# Side-chain replacements in an antibody Fv against a DUF982 protein

The target is a DUF982 domain-containing protein from Sinorhizobium: MKEIPWRIALSVRLQNGIERRFCGPYDALDFLEHEWPNHGRRYYQAVRDCRAALSRLQTAEVARLSFIDACIEASMPFAETRGSHTPALRKGTSARRRY

The starting Fv, with its heavy (HC) and light (LC) chains each numbered sequentially: VH: EVKLEESGGGLVQPGGSMKLSCAASGFTFSNVEMDWVRQSPEKGLEWVAEIKTKFMNYAIHYAESVKGRFTVSRDDSKSSVYLQMNSLRAEDTGIYYCSGGSGLYWGQGTLVTVSA VL: QVVLTQSPGIMSASPGEKVTITCSASSSLRYMYWFQQKPGTSPKLWIYSTSILESGVPARFRGSGSGTSYSLTISRMEAEDAATYYCQQDYSDPVTFGGGTKLEIK

Folding the sequences together gives this model.
């Protein structure tokens, strides 16, 4: 399975307080399926759209928006990572959306 | 295999009470938000209530038409969701489904008839 | 709440005909769900995210639309496609359904 990098990655504060960078729908889907705390409407939307993007039935940007909605549903603050296509020598720890 | 099975429907007089049950299997019930949806020939499909997971403090929302009369609850240890219906009216008549997974999972439905 | 208006309420189509069912929303949405229901059975999720077919749904089905205007299209009607189709939204609270379109085979 091959990642489809988002143009702008996301940095998310997880329930345990750790910040984790998500770079595309493959990365997001793996986390949704194995570690997501609550399966509400936005969770299922994100899972479906990430899978559809990896199968090229949906755009990666729609999957990104659906993943953002799932983060909001689960009360996980997020920020868009500036300079998101820089080779990943560091976690996405830069700017966050204010809550 | 995911299975949802509703029970408890039947005939009831206006003003009466009835409790519906939905037993779930084939998925991790405690992580999944659950809904009640009803269906009648006059109104088609109508969302009735939702109950969220423990992570969301079991938050509950009702359709305006049933607020104050219906109470939804869940028991994660029994993988079950319930709908207590009080002060029933003729317009509450219909097939009641439990549903989960944002429309992925539906039971077979249980018929509730409110008639004098 | 968002009112979903489906058109037509009832229609018939011959085998091989193209079928289009519409769903109009009272306010702008970002996506739409479609459900298929046959008599005596519960609804089945058919299309999600406006255009993505649920697993097992035949490729002759298409979903499209944006904003306030959505449609479900069957490129070539088959007998097994006779059912009632509902659009549904959960973008704006509360969840609402369209009134349904009963599709019959001629």
């Amino acid at each position: 399975m091959k990642e489809i990098p988002w143009r702008i990655a996301l940095s998310v504060r997880l329930q345990n307080g750790i910040e984790r960078r998500f770079c595309g729908p493959y990365d997001a889907l793996d986390f949704l399926e194995h570690e997501w705390p609550n399966h509400g409407r936005r969770y299922y939307q994100a899972v479906r759209d990430c899978r559809a993007a990896l199968s090229r039935l949906q755009t990666a940007e729609v999957a990104r928006l659906s993943f953002i909605d799932a983060c909001i549903e689960a009360s996980m603050p997020f920020a868009e990572t500036r300079g998101s296509h820089t080779p990943a020598l560091r976690k996405g720890t830069s700017a966050r959306r204010r809550y | 295999e995911v299975k949802l099975e509703e029970s408890g429907g039947g005939l009831v007089q206006p003003g009466g009470s009835m409790k519906l049950s939905c037993a779930a299997s084939g998925f991790t019930f405690s992580n999944v938000e659950m809904d009640w949806v009803r269906q009648s020939p006059e109104k088609g499909l109508e969302w009735v209530a939702e109950i969220k997971t423990k992570f969301m403090n079991y938050a509950i929302h009702y359709a305006e038409s049933v607020k104050g009369r219906f109470t939804v609850s869940r028991d994660d240890s029994k993988s079950s969701v319930y709908l207590q219906m009080n002060s029933l009216r003729a317009e509450d008549t219909g097939i009641y489904y439990c549903s989960g997974g944002s429309g992925l999972y539906w039971g077979q439905g249980t018929l509730v008839t409110v008639s004098a | 709440q968002v009112v979903l208006t489906q058109s037509p309420g009832i229609m018939s189509a011959s085998p091989g005909e193209k079928v289009t069912i519409t769903c109009s929303a009272s306010s702008s949405l970002r996506y739409m769900y479609w459900f298929q229901q046959k008599p005596g059975t519960s609804p089945k999720l058919w299309i999600y995210s406006t255009s993505i077919l649920e697993s097992g749904v035949p490729a002759r089905f298409r979903g499209s639309g944006s904003g306030t205007s959505y449609s479900l299209t069957i490129s070539r009607m088959e007998a097994e496609d006779a059912a009632t189709y509902y659009c549904q939204q959960d973008y704006s609270d509360p969840v609402t359904f369209g009134g349904g379109t009963k599709l019959e085979i001629k």

All structures and outcomes here come from computation, not from measurement.

## 1. HC L104E

How does the design fare when glutamate replaces HC Leu104 in CDR-H3?

Result: It scores far above the starting design. The leucine rested against target Tyr44, whereas the glutamate forms a salt bridge with target Arg48. Giving this positively charged helix residue an acidic partner probably explains the gain. The replacement is carried forward in the running best.

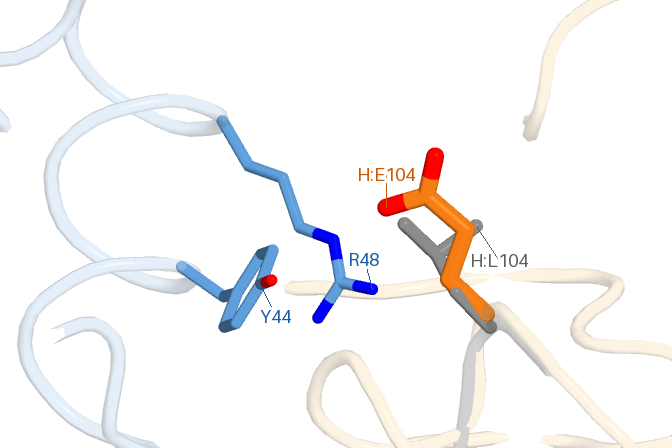
HC L104E beside target Tyr44 and Arg48, with the old side chain gray, the new one orange and target residues blue. Here and below, any dashes link polar atoms that lie close in one sampled model; the discussion ignores those that don't recur across predictions.

## 2. HC G101L

What happens when HC Gly101, also in CDR-H3, becomes leucine?

Result: The variant comes out far behind the running best in the prediction and is dropped. The glycine backbone hydrogen-bonded to target Arg48. The leucine cannot be placed reliably in the model, so any explanation is tentative: the loop may need glycine's small size or flexibility.

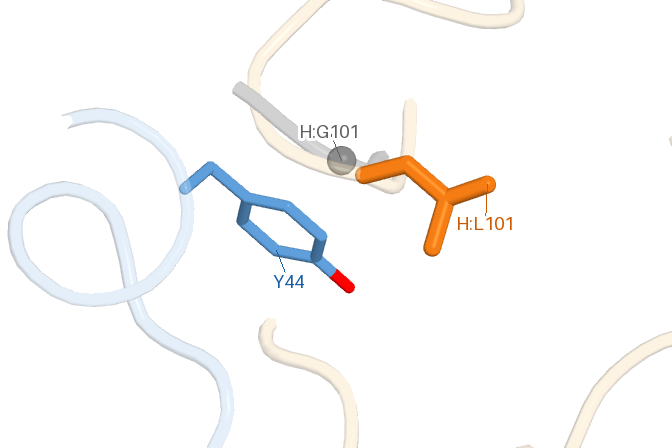
HC G101L with target Tyr44.

## 3. LC Y48Q

Does glutamine in place of the framework residue LC Tyr48 make a difference?

Result: It scores about level with the running best, so tyrosine stays. Either side chain lies against target Arg48, suggesting that the ring is dispensable. Elsewhere, LC Tyr33 gains hydrogen bonds to target Gln45 and Arg48 and packing against Gln45, while LC Ser49 loses its bond to target Gln58. These shifts may offset each other.

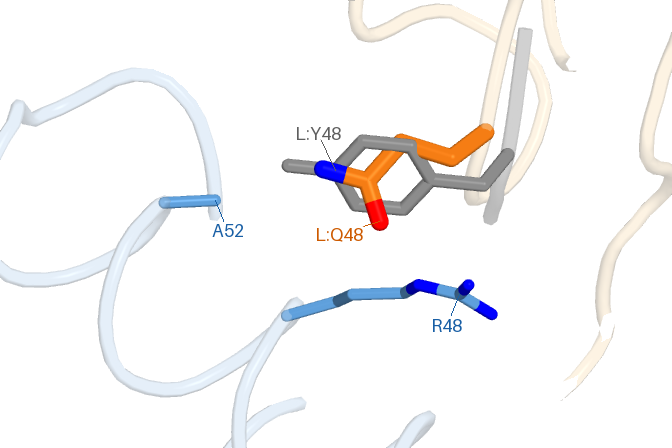
LC Y48Q near target Arg48 and Ala52.

## 4. HC T53N

How does asparagine compare with HC Thr53 in CDR-H2?

Result: Asparagine scores far below threonine and is not kept. The threonine side chain hydrogen-bonded to target Asn38. Asparagine still touches Asn38 but bonds to it through the binder's backbone, turning its side chain to the backbone of target Pro37. HC Phe55 also loses its packing against Asn38, so the longer side chain seems to disturb the fit around this target loop.

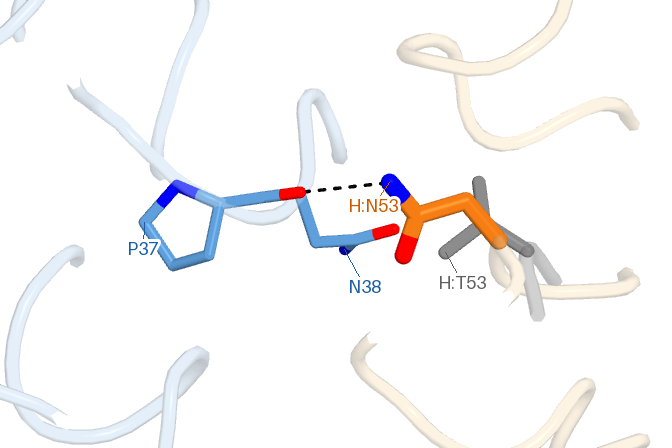
HC T53N beside target Pro37 and Asn38.

## 5. LC I52T

What follows from changing LC Ile52 in CDR-L2 to threonine?

Result: This step comes out behind in the prediction, and isoleucine remains. Isoleucine nestles against target Ala52, Leu57 and Gln58, which threonine only grazes, and the bond from LC Ser49 to Gln58 disappears. A smaller, more polar side chain probably covers this largely nonpolar patch less well.

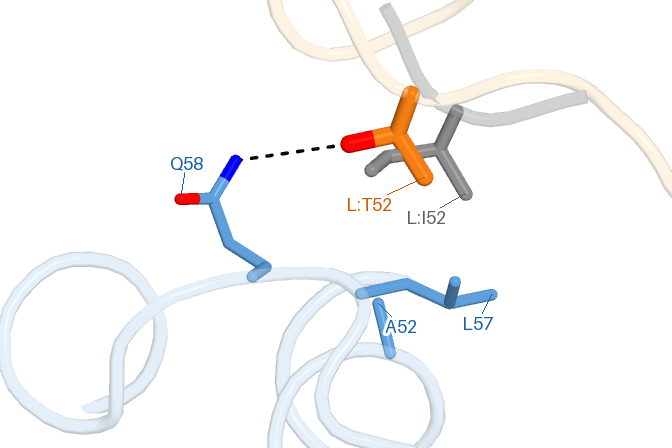
LC I52T with target Ala52, Leu57 and Gln58.

## 6. HC E33H

Where does histidine in place of HC Glu33, in CDR-H1, leave the design?

Result: It scores below the running best and is set aside. Histidine removes a negative charge close to target Glu73, keeps the backbone pairing with target His39, and touches target Gly40 and Arg41. However, it gives up glutamate's hydrogen bond and packing with target Asn38. That loss apparently outweighs any relief from charge repulsion.

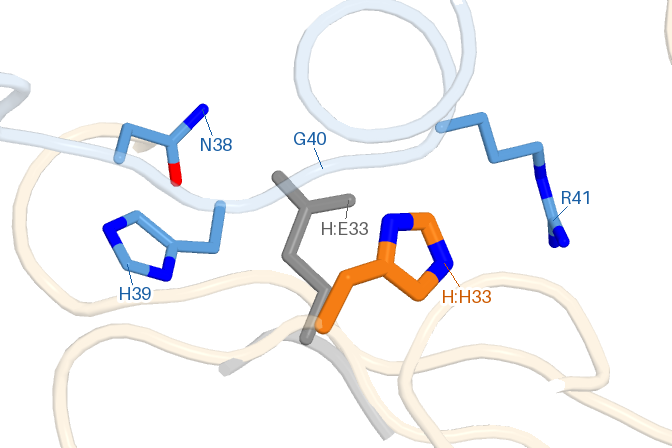
HC E33H alongside target Asn38, His39, Gly40 and Arg41.

## 7. HC Y105I

What is the effect of replacing HC Tyr105 in CDR-H3 with isoleucine?

Result: The prediction is essentially unchanged, and the running best keeps tyrosine. The ring only brushes target Tyr44, and isoleucine makes no lasting contact with the target. HC Glu104 gains some packing against target Arg48, without evident benefit. HC position 105 appears peripheral to the interface.

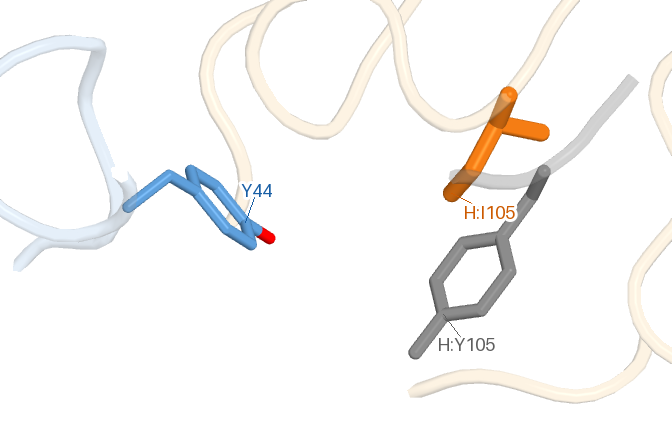
HC Y105I near target Tyr44.

## 8. HC T53I

How does isoleucine fare in place of HC Thr53 in CDR-H2?

Result: It comes out far behind in the prediction and is discarded. Isoleucine still touches target Asn38 but has no hydroxyl to bond with it. HC Glu33 loses its own bond to Asn38, and HC Phe55 loses packing against target Pro37 and Asn38. Together with step 4, this suggests that the site needs both threonine's compact shape and its hydroxyl.

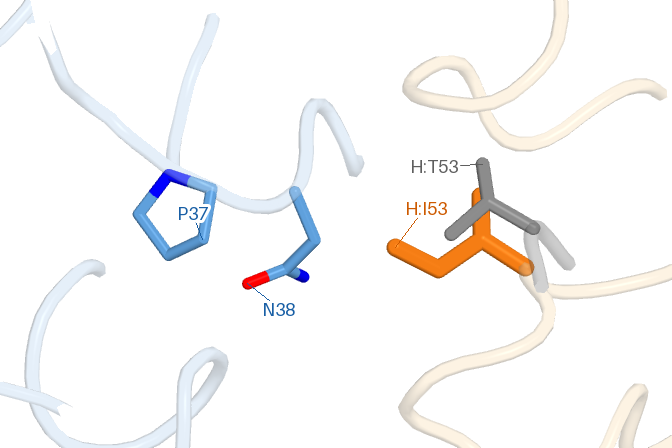
HC T53I with target Pro37 and Asn38.

## 9. HC G101N

What if HC Gly101 in CDR-H3 becomes asparagine?

Result: The design scores far below the running best, so glycine stays. Asparagine leans on target Tyr44, and the backbone of LC Tyr91 gains a hydrogen bond to target Arg42. The bond from the glycine backbone to target Arg48 is lost, however. Accommodating a side chain may shift the loop away from its preferred shape.

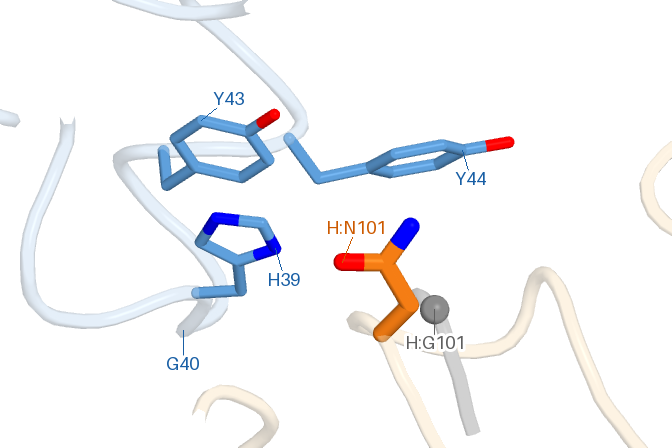
HC G101N among target His39, Gly40, Tyr43 and Tyr44.

## 10. LC S49T

Does it matter whether LC position 49, in CDR-L2, holds serine or threonine?

Result: Threonine falls far behind serine in the prediction and is not adopted. Serine hydrogen-bonds to target Asp49 and Gln58. Threonine keeps the bond to Asp49 and presses against that residue, but loses Gln58. Its extra methyl group plausibly prevents the hydroxyl from serving both partners, though this may not explain the whole drop, since step 3 loses the same bond without a net cost.

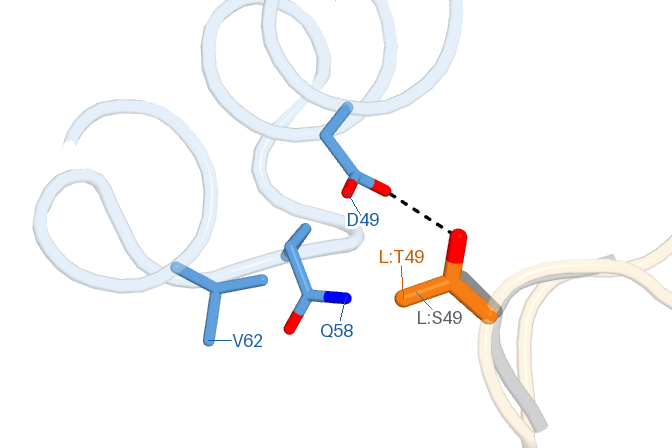
LC S49T beside target Asp49, Gln58 and Val62.

## 11. HC G101D

How does the design respond to aspartate at HC Gly101 in CDR-H3?

Result: It scores below the running best, and glycine is retained. Aspartate preserves the backbone bond to target Arg48 and adds packing and a hydrogen bond with target Tyr44, so the contacts do not explain the decline. With leucine, asparagine and aspartate all behind, the likeliest inference is that the loop favors having no side chain here.

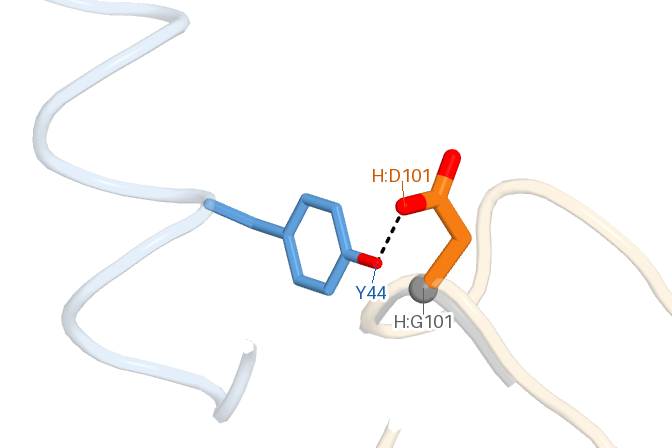
HC G101D next to target Tyr44.

## 12. LC Y33W

What does tryptophan do in place of LC Tyr33 in CDR-L1?

Result: The replacement scores far below the running best and is dropped. Tyrosine only skims target Arg42, Gln45 and Arg48. Tryptophan settles against Gln45, but hydrogen bonds are lost from the HC Ser102 backbone to target Arg48 and from LC Ser49 to target Gln58. The larger ring probably disturbs the seating of both chains.

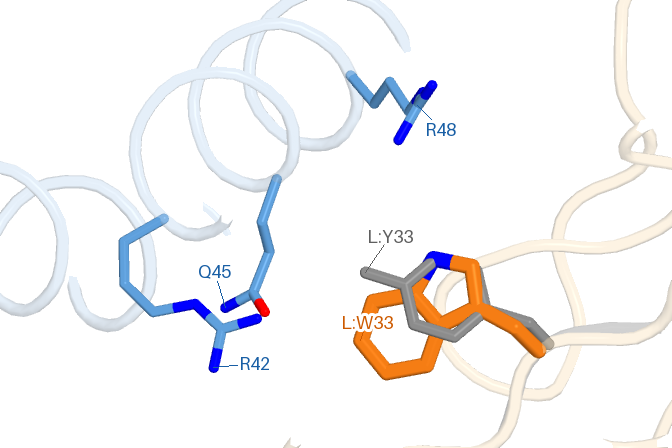
LC Y33W with target Arg42, Gln45 and Arg48.

## 13. HC F55Y

How does tyrosine compare with HC Phe55 in CDR-H2?

Result: Tyrosine comes out ahead in the prediction and joins HC L104E in the running best. The ring still lies against target Pro37 and Asn38, trades contact with target Gln15 for Ala74, and now hydrogen-bonds to the Ala74 backbone. LC Asp90 also gains a salt bridge with target Arg41. The hydroxyl likely helps by adding a polar anchor while preserving the aromatic packing.

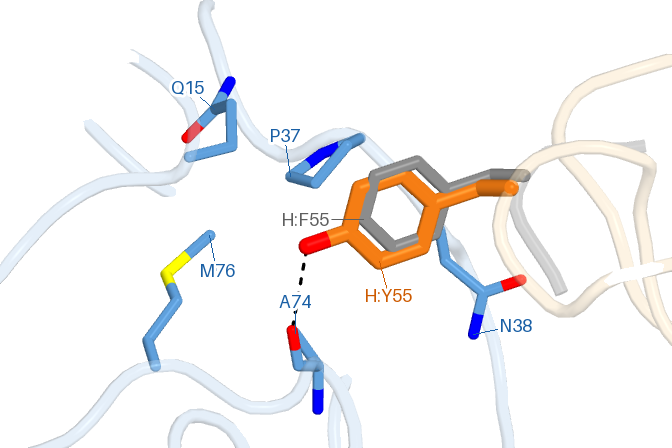
HC F55Y among target Gln15, Pro37, Asn38, Ala74 and Met76.

## 14. LC Q88D

What happens when LC Gln88 in CDR-L3 becomes aspartate?

Result: This variant scores below the running best and is not carried forward. Glutamine has only marginal contact with target Arg41, and the shorter aspartate makes no consistent target contact despite its complementary charge. So small a contact change leaves the outcome largely unexplained.

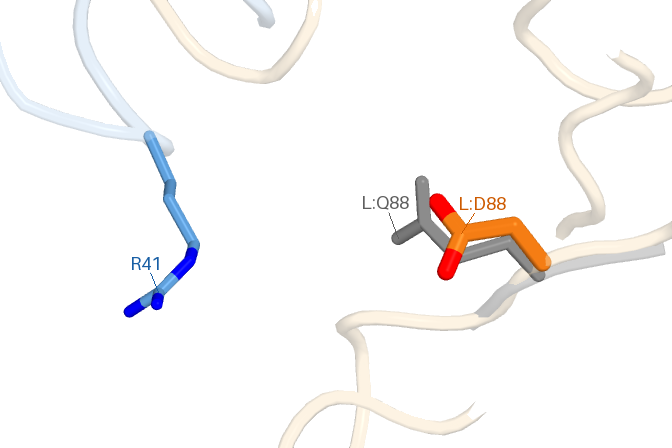
LC Q88D near target Arg41.

## 15. HC S102A

What comes of changing HC Ser102 in CDR-H3 to alanine?

Result: The two come out about even in the prediction, and serine stays. Alanine loses the side-chain hydrogen bond to target Arg48 but preserves the backbone bond to it, along with packing against target Arg41 and Tyr44. LC Tyr31 gains a bond to target Gln45. The serine hydroxyl therefore seems dispensable, or its loss is compensated.

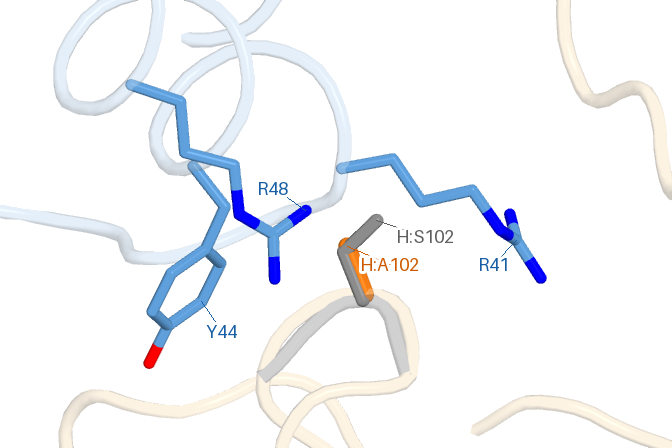
HC S102A with target Arg41, Tyr44 and Arg48.

## 16. HC M56K

How does lysine fare in place of HC Met56 in CDR-H2?

Result: It scores above the running best and is carried forward. Lysine keeps methionine's contact with target Asn38 and adds a hydrogen bond to the backbone of target Glu73. Target Arg41 loses its packing with HC Ser102 and its salt bridge with LC Asp90. A long side chain ending in a hydrogen-bond donor apparently more than repays those losses.

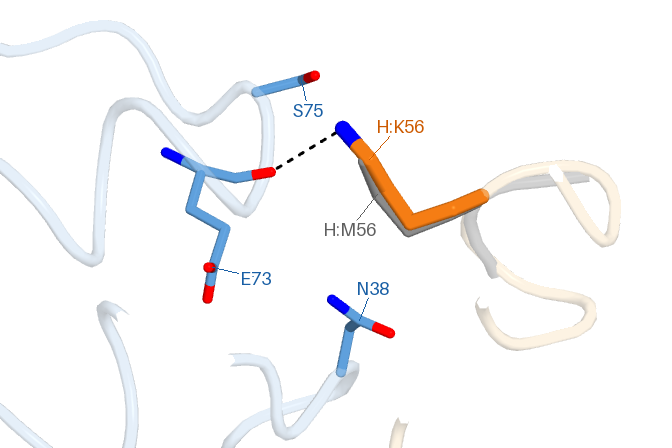
HC M56K beside target Asn38, Glu73 and Ser75.

## 17. LC D90F

What is the effect of phenylalanine at LC Asp90 in CDR-L3?

Result: It roughly ties with the running best, which keeps aspartate. Phenylalanine gives up the salt bridge with target Arg42 but retains the backbone bond to it and the contact with target Arg41, and also reaches target Gln45. Elsewhere, HC Lys56 bonds to target Ser75, HC Ser102 regains Arg41 and LC Arg30 meets target Leu65, while LC Ile52 loses target Ala52. The added contacts may balance the lost charge pair.

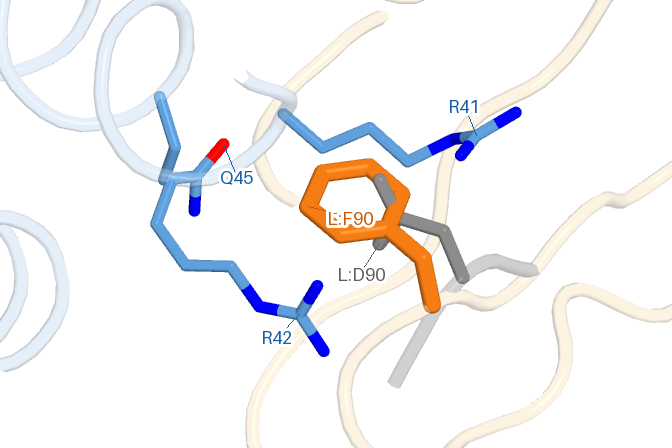
LC D90F with target Arg41, Arg42 and Gln45.

## The overall best design

The best design carries HC L104E + F55Y + M56K and an unchanged light chain. It scores far above the start, and its interface is predicted with confidence.

Its sequence is: VH: EVKLEESGGGLVQPGGSMKLSCAASGFTFSNVEMDWVRQSPEKGLEWVAEIKTKYKNYAIHYAESVKGRFTVSRDDSKSSVYLQMNSLRAEDTGIYYCSGGSGEYWGQGTLVTVSA VL: QVVLTQSPGIMSASPGEKVTITCSASSSLRYMYWFQQKPGTSPKLWIYSTSILESGVPARFRGSGSGTSYSLTISRMEAEDAATYYCQQDYSDPVTFGGGTKLEIK

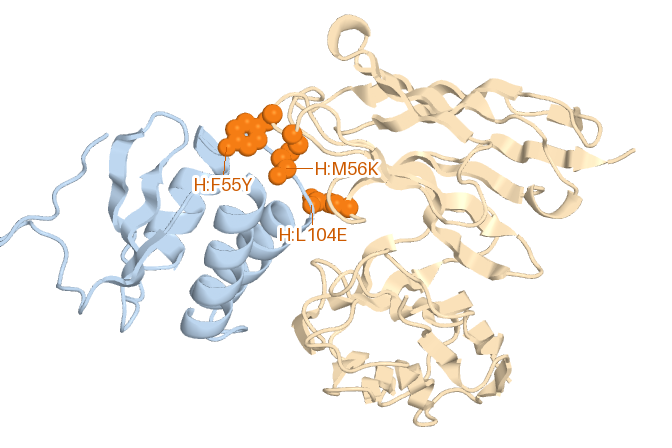
The whole final complex, with the target pale blue, the binder pale orange and the side chains that differ from the start shown as orange spheres.

## What this target wants from a binder

Along the target's arginine-rich helix, the predictions favor well-placed acidic residues, above all glutamate at HC 104 facing Arg48. HC Asp35 and LC Asp90 pair with target Arg41 and Arg42, respectively, although the former is untested and phenylalanine does about as well as the latter. The CDR-H3 backbone also holds target Arg48, with glycine favored at HC 101 and either serine or alanine at HC 102.

Around target Asn38, the predictions favor glutamate at HC 33 and threonine at HC 53 as hydrogen-bond partners. Tyrosine at HC 55 and lysine at HC 56 touch the same residue while their polar tips reach the target backbone at Ala74 and Glu73. In the light chain, the preferences are a small serine at 49, bridging target Asp49 and Gln58, and a nonpolar isoleucine at 52 against target Ala52 and Leu57.

LC 48 and HC 105 tolerate the replacements tried. The predictions argue against adding a side chain at HC 101, adding bulk at HC 53, LC 33 or LC 49, and placing histidine at HC 33, threonine at LC 52 or aspartate at LC 88.